# Designing a minibinder against a DUF222 domain protein

The target was a DUF222 domain-containing protein from Chloroflexota.

Target sequence: MNPLDEKTVEAVQQRAKDGRLGCADAFQIAGDLAVSPSMVGRAADALDVRLARCQLGLFGYGERKRIIVPAESVTADLEQAIREGLILGRLPCAVAWAIAVRFGIPRLEVASAAEKLEISLGQCQLGAF

Starting binder sequence: RKFDLKRRTFVLGNVEIWKAEEDGRKYKLTLVRNSKGVVTDVQATTKEGRERLDPEDVELEEV

Modelled complex:
Amino acid sequence: MNPLDEKTVEAVQQRAKDGRLGCADAFQIAGDLAVSPSMVGRAADALDVRLARCQLGLFGYGERKRIIVPAESVTADLEQAIREGLILGRLPCAVAWAIAVRFGIPRLEVASAAEKLEISLGQCQLGAF
Amino acid sequence: RKFDLKRRTFVLGNVEIWKAEEDGRKYKLTLVRNSKGVVTDVQATTKEGRERLDPEDVELEEV
């Protein structure tokens, strides 16, 4: 495992607010510095900065904690995409994002479909879950 | 760490899932690539758990 990148640690320190770093901000750091999302997650961990505002709605929304609400229905094509991407019964974060792009829907909408199907999310790209 | 990629079980956009092996141990690897095709995230899953790997420490060989 590579040592923590100093620029990444500095970026997390600068972007964090009240000990928290949003998922979208973490990915901005990764993109700006050309480092993996996992490096940003590791930097946050080392700084005791909590990840927040999960783009799938799973965590980091204050007292609500998660904002995922089950979809009213799930199309057959969307259900098939979700079920084909499972690892040990869970939908990886990156797969959910790819499904969102393929179907032209928000990431949270994919999470809502998984919730309706009673499928848990997994493999946070930043390491939060 | 060096994984032999045995069979791709999923592909969608920039994400692939592979059945893979390292020293005879079986894994499911989730690979994420950027727009340039560079692997930017690797997560290895077994029955015992999951580990996130630094892409720079991982070597992948299709077999």

All structures and binding outcomes described here were computed, and none was tested by experiment.

## Trial 1: R50W

The first edit was R50W, and the resulting binder was predicted to bind less tightly than the starting design. Binder Arg50, on strand 5, had rested against target Gln123 and hydrogen-bonded to the backbone of Phe129. Tryptophan kept only the Gln123 contact, and binder Thr30 and Gln43 also lost hydrogen bonds, suggesting that the rigid ring disturbed its surroundings. The starting design remained the current lead.

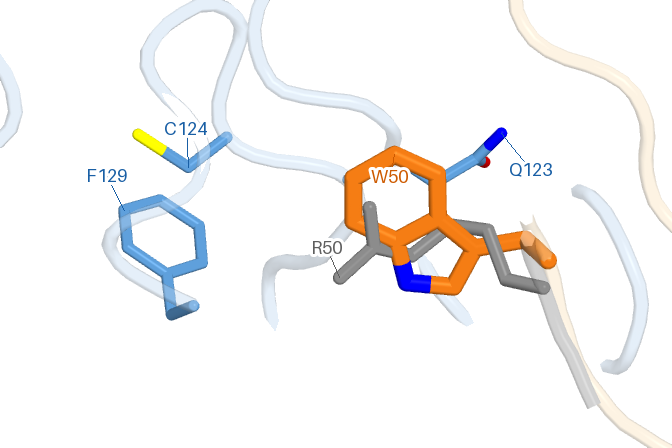
R50W near target Gln123, Cys124 and Phe129, with the old side chain in gray, the new one in orange and target residues in blue. These views use one predicted model apiece and draw its polar contacts as dashes; the text counts only contacts that most of the models share.

## Trial 2: T30I

According to the prediction, T30I made binding stronger. Binder Thr30, on strand 3, had hydrogen-bonded to target Gln123, whereas isoleucine lay against Ile87, Pro92 and Gln123. Covering this largely nonpolar patch apparently outweighed the loss of that bond and of others made by binder Gln43 and Thr45. The edit was carried forward.

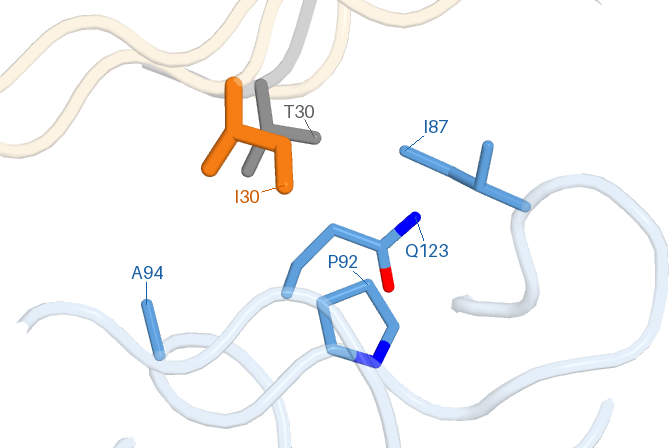
T30I with target Ile87, Pro92, Ala94 and Gln123.

## Trial 3: D41F

D41F was expected to weaken binding. On strand 4, binder Asp41 had touched target Pro37, but phenylalanine met Gln125 instead. Binder Thr45 regained contact with target Leu88, while binder Lys28 and Arg50 lost their contacts with Ile87 and Gln123, respectively. The ring may have shifted the fit, and the edit was dropped.

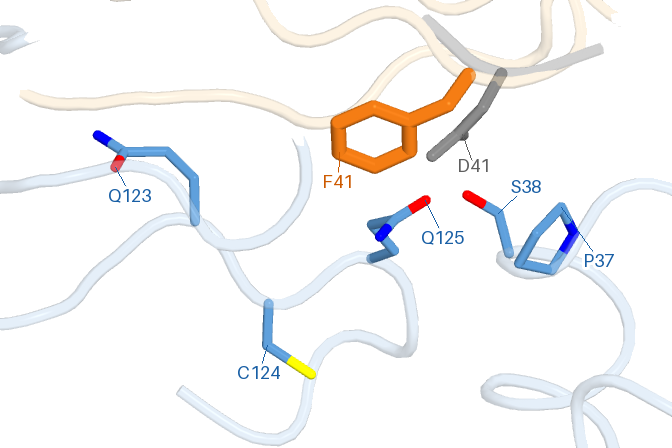
D41F with target Pro37, Ser38 and Gln125.

## Trial 4: E56Q

For E56Q, predicted affinity stayed about level. Binder Glu56, in a loop, had hydrogen-bonded to target Asn2, which the neutral glutamine only grazed. Neither the bond nor the charge seemed to contribute much, and the current lead was retained.

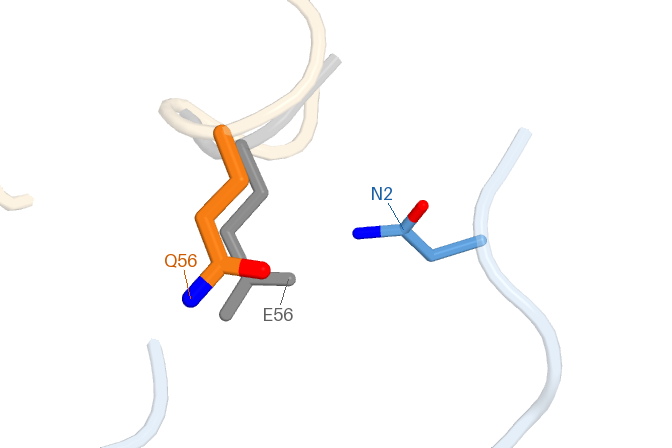
E56Q beside target Asn2.

## Trial 5: I30S

Against the current lead, the I30S variant lost on predicted affinity. Serine restored a hydrogen bond to target Gln123 but gave up the isoleucine's contacts with Ile87 and Pro92. Binder Val15 and Lys28 also lost contacts. As in trial 2, nonpolar coverage appeared more valuable here than a hydroxyl group, so Ile30 stayed.

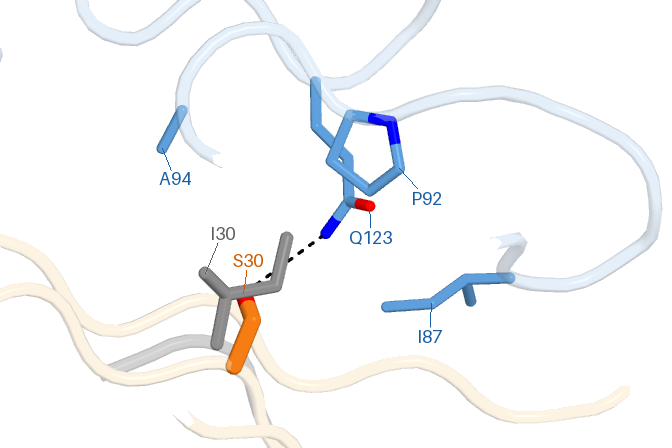
I30S with target Ile87, Pro92, Ala94 and Gln123.

## Trial 6: L12F

The next edit, L12F, gave a looser binder in the model. Binder Leu12, on strand 1, sat against Ala98, Ile99 and Arg102 of a target helix. Phenylalanine kept these partners and added Ala81 and Phe103, so the contacts alone did not explain the decline. The ring may have fitted less comfortably, and leucine was kept.

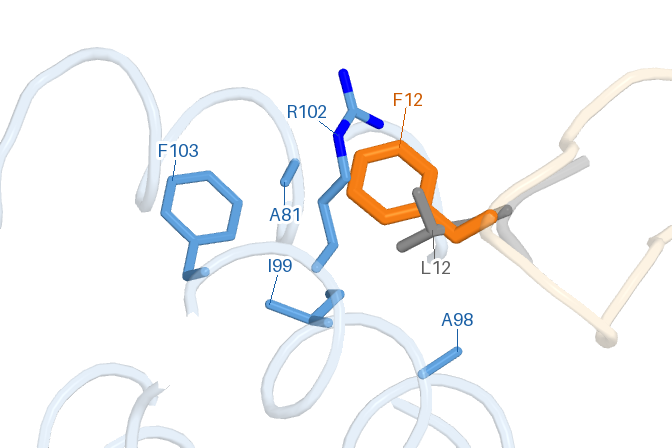
L12F with target Ala81, Ala98, Ile99, Arg102 and Phe103.

## Trial 7: E56D

By the calculation, E56D made no real difference to binding. The shorter aspartate preserved the charge of binder Glu56 but scarcely reached target Asn2. Together with E56Q, this suggested that the hydrogen bond was dispensable. The edit was not adopted.

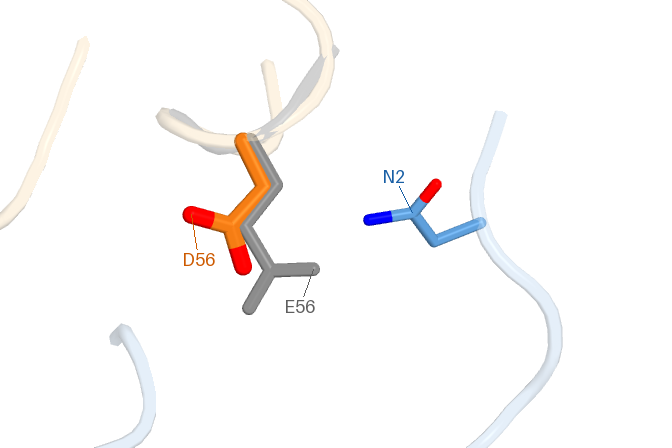
E56D beside target Asn2.

## Trial 8: F10V

F10V was expected to weaken binding greatly. Binder Phe10, on strand 1, had lain across target Glu84, Gly85 and Val95. Valine only brushed the first two and missed Val95, while binder Leu12 lost contact with Ala98. Glycine leaves an open spot on a helix surface, which the ring probably covered and valine could not. Phe10 was retained.

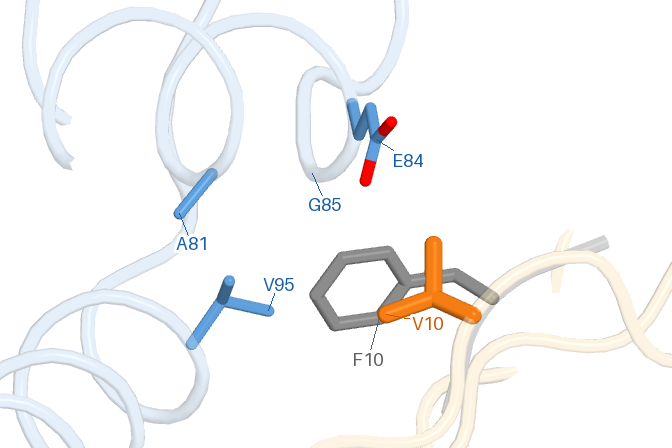
F10V with target Ala81, Glu84, Gly85 and Val95.

## Trial 9: D54F

With D54F, predicted affinity rose. Binder Asp54, in a loop, had hydrogen-bonded to the backbone of target Asn2 and formed a salt bridge with Arg42. Phenylalanine instead settled against Ser38, Met39 and Arg42, and binder Asp41, Gln43 and Thr45 gained hydrogen bonds. A better fit against this target helix may have repaid the lost salt bridge. The variant became the current lead.

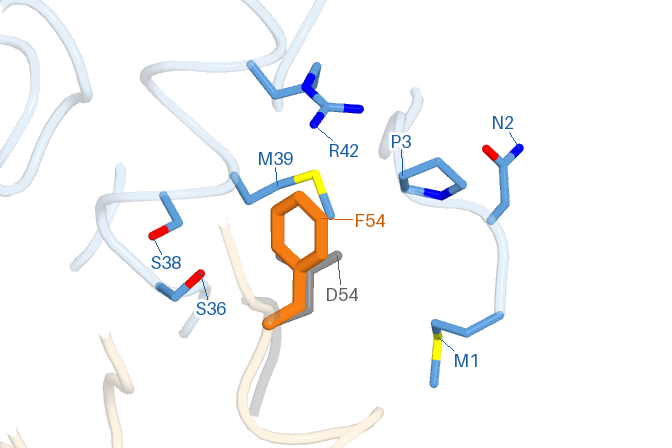
D54F with target Asn2, Ser38, Met39 and Arg42.

## Trial 10: F54E

The F54E variant tied with the current lead on predicted affinity. Glutamate touched target Asn2, hydrogen-bonded to Ser36 and restored the salt bridge with Arg42, although the hydrogen bonds gained in trial 9 disappeared. A ring was therefore not required, and glutamate's extra length may have placed its charge better than aspartate could. Phe54 stayed.

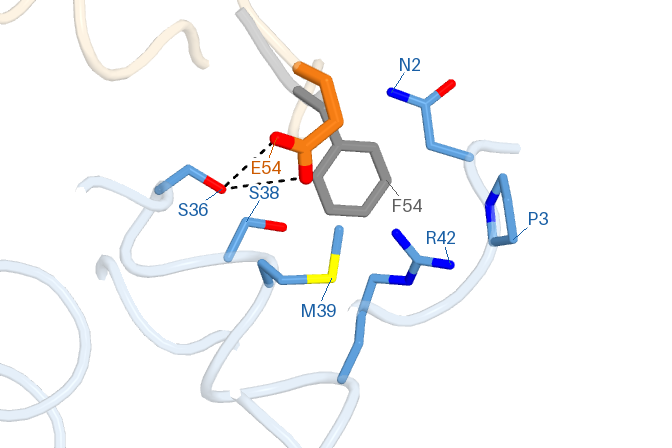
F54E with target Asn2, Ser36, Ser38, Met39 and Arg42.

## Trial 11: T45I

The edit T45I produced a binder predicted to be tighter than the current lead. Binder Thr45, on strand 4, had touched target Ile87 and hydrogen-bonded to Gln123. Isoleucine lay against both, probably extending the nonpolar cover that Ile30 gave the same residues. Polar contacts also rearranged: binder Arg50 and Arg52 gained hydrogen bonds, Asp41 and Gln43 lost them, and Arg52 lost a salt bridge with target Asp45. The edit was carried forward.

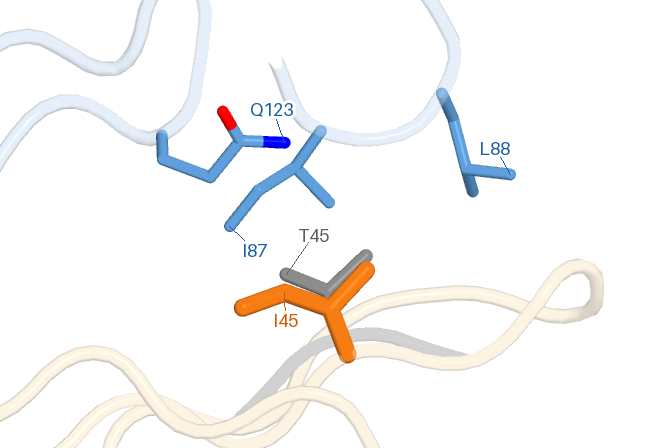
T45I with target Ile87, Leu88 and Gln123.

## Trial 12: F10Y

In the prediction, F10Y left binding about the same. Tyrosine preserved the ring's contacts with target Glu84, Gly85 and Val95 and added a hydrogen bond to the backbone of Ala81. Set beside F10V, this suggested that the ring mattered and the hydroxyl added little. The current lead was unchanged.

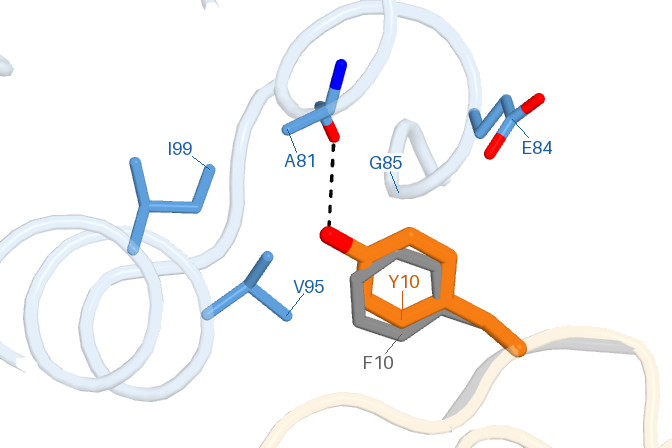
F10Y with target Ala81, Glu84, Gly85 and Val95.

## Trial 13: F54L

F54L was expected to have little effect on binding. Leucine touched target Asn2, Ser38, Met39 and Arg42, just as phenylalanine did in the current lead. A hydrogen bond to target Ser38 passed from binder Arg52 to Asp41. The smaller nonpolar side chain seemed sufficient but offered no advantage, so it was not adopted.

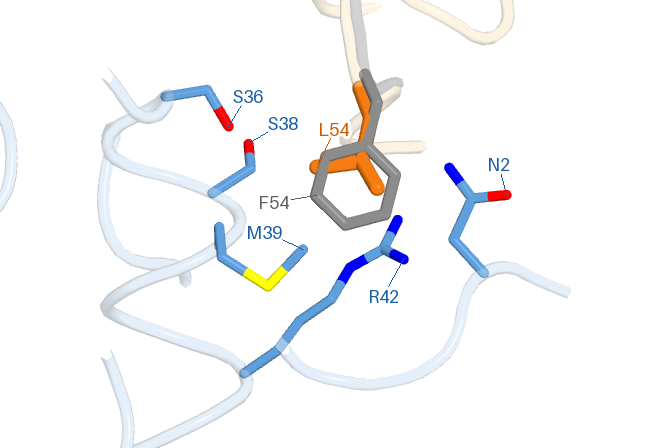
F54L with target Asn2, Ser38, Met39 and Arg42.

## Trial 14: L12M

For L12M, computed affinity was essentially unchanged. Methionine met the same target residues as leucine: Ala98, Ile99 and Arg102. Given the result with phenylalanine, this site appeared to prefer an adaptable, medium-sized nonpolar side chain to a ring. Leu12 remained.

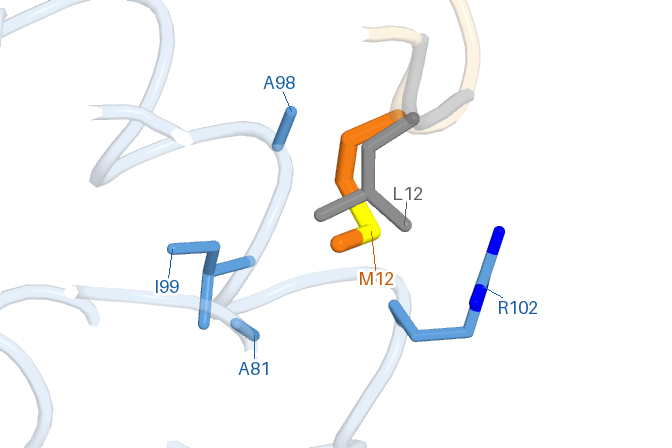
L12M with target Ala98, Ile99 and Arg102.

## Trial 15: V15M

The V15M variant lost heavily to the current lead on predicted affinity. Binder Val15, on strand 2, had nestled against target Ala94 and Ala98. Methionine left both and touched Val95, and binder Arg52 lost its hydrogen bond to Ser38. The small alanines probably allowed a close approach that suited valine but left no room for a longer chain. The edit was discarded.

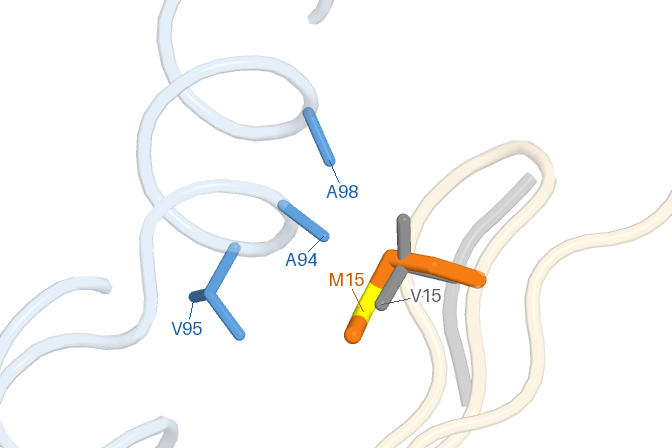
V15M with target Ala94, Val95 and Ala98.

## Trial 16: R50N

The edit R50N gave a binder modelled to be about as tight as the current lead. Binder Arg50 had contacted target Gln123 and hydrogen-bonded to the backbones of Cys124 and Phe129, whereas asparagine made only glancing contact with Gln123. Those bonds thus seemed expendable, and the earlier R50W penalty more likely came from tryptophan's bulk, although the surrounding design had since changed. Arg50 was kept.

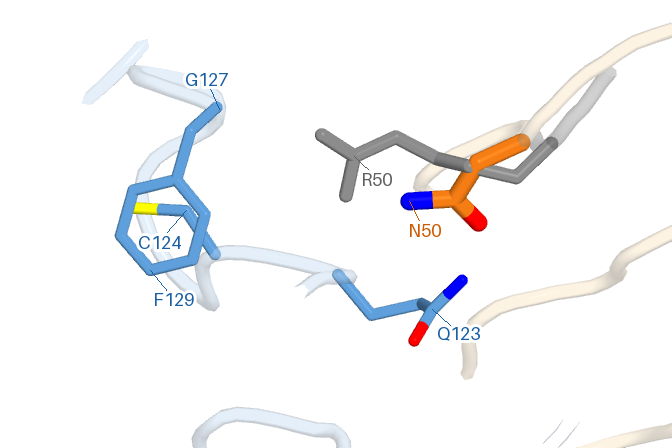
R50N with target Gln123, Cys124, Gly127 and Phe129.

## The final design

The best design overall carried T30I, T45I and D54F. It was predicted to bind far better than the starting design, and its interface was modelled with confidence.

Final binder sequence: RKFDLKRRTFVLGNVEIWKAEEDGRKYKLILVRNSKGVVTDVQAITKEGRERLFPEDVELEEV

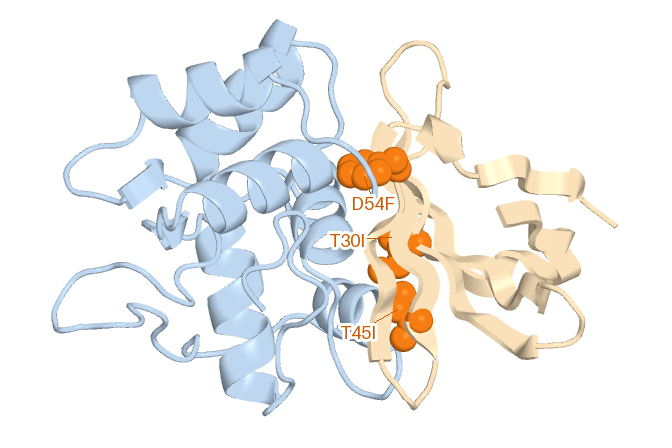
The final complex, with the target in pale blue, the binder in pale orange and side chains that differ from the start as orange spheres.

## What the target wants from a binder

The predictions favored closely fitted nonpolar side chains. Against the target's helices, they called for an aromatic ring at binder position 10, leucine or methionine at 12, and a compact valine at 15. Around target Ile87 and Gln123, they preferred isoleucine to threonine at binder positions 30 and 45. Near target Arg42, phenylalanine at binder position 54 improved on aspartate, and leucine or glutamate served about equally well.

The predictions argued against shrinking binder position 10 to valine, lengthening 15 to methionine, placing serine at 30, or introducing the bulky rings tried at 12, 41 and 50. Hydrogen bonds from binder positions 50 and 56 appeared dispensable. Overall, they favored side chains matched in size and shape to each site over simply adding contacts.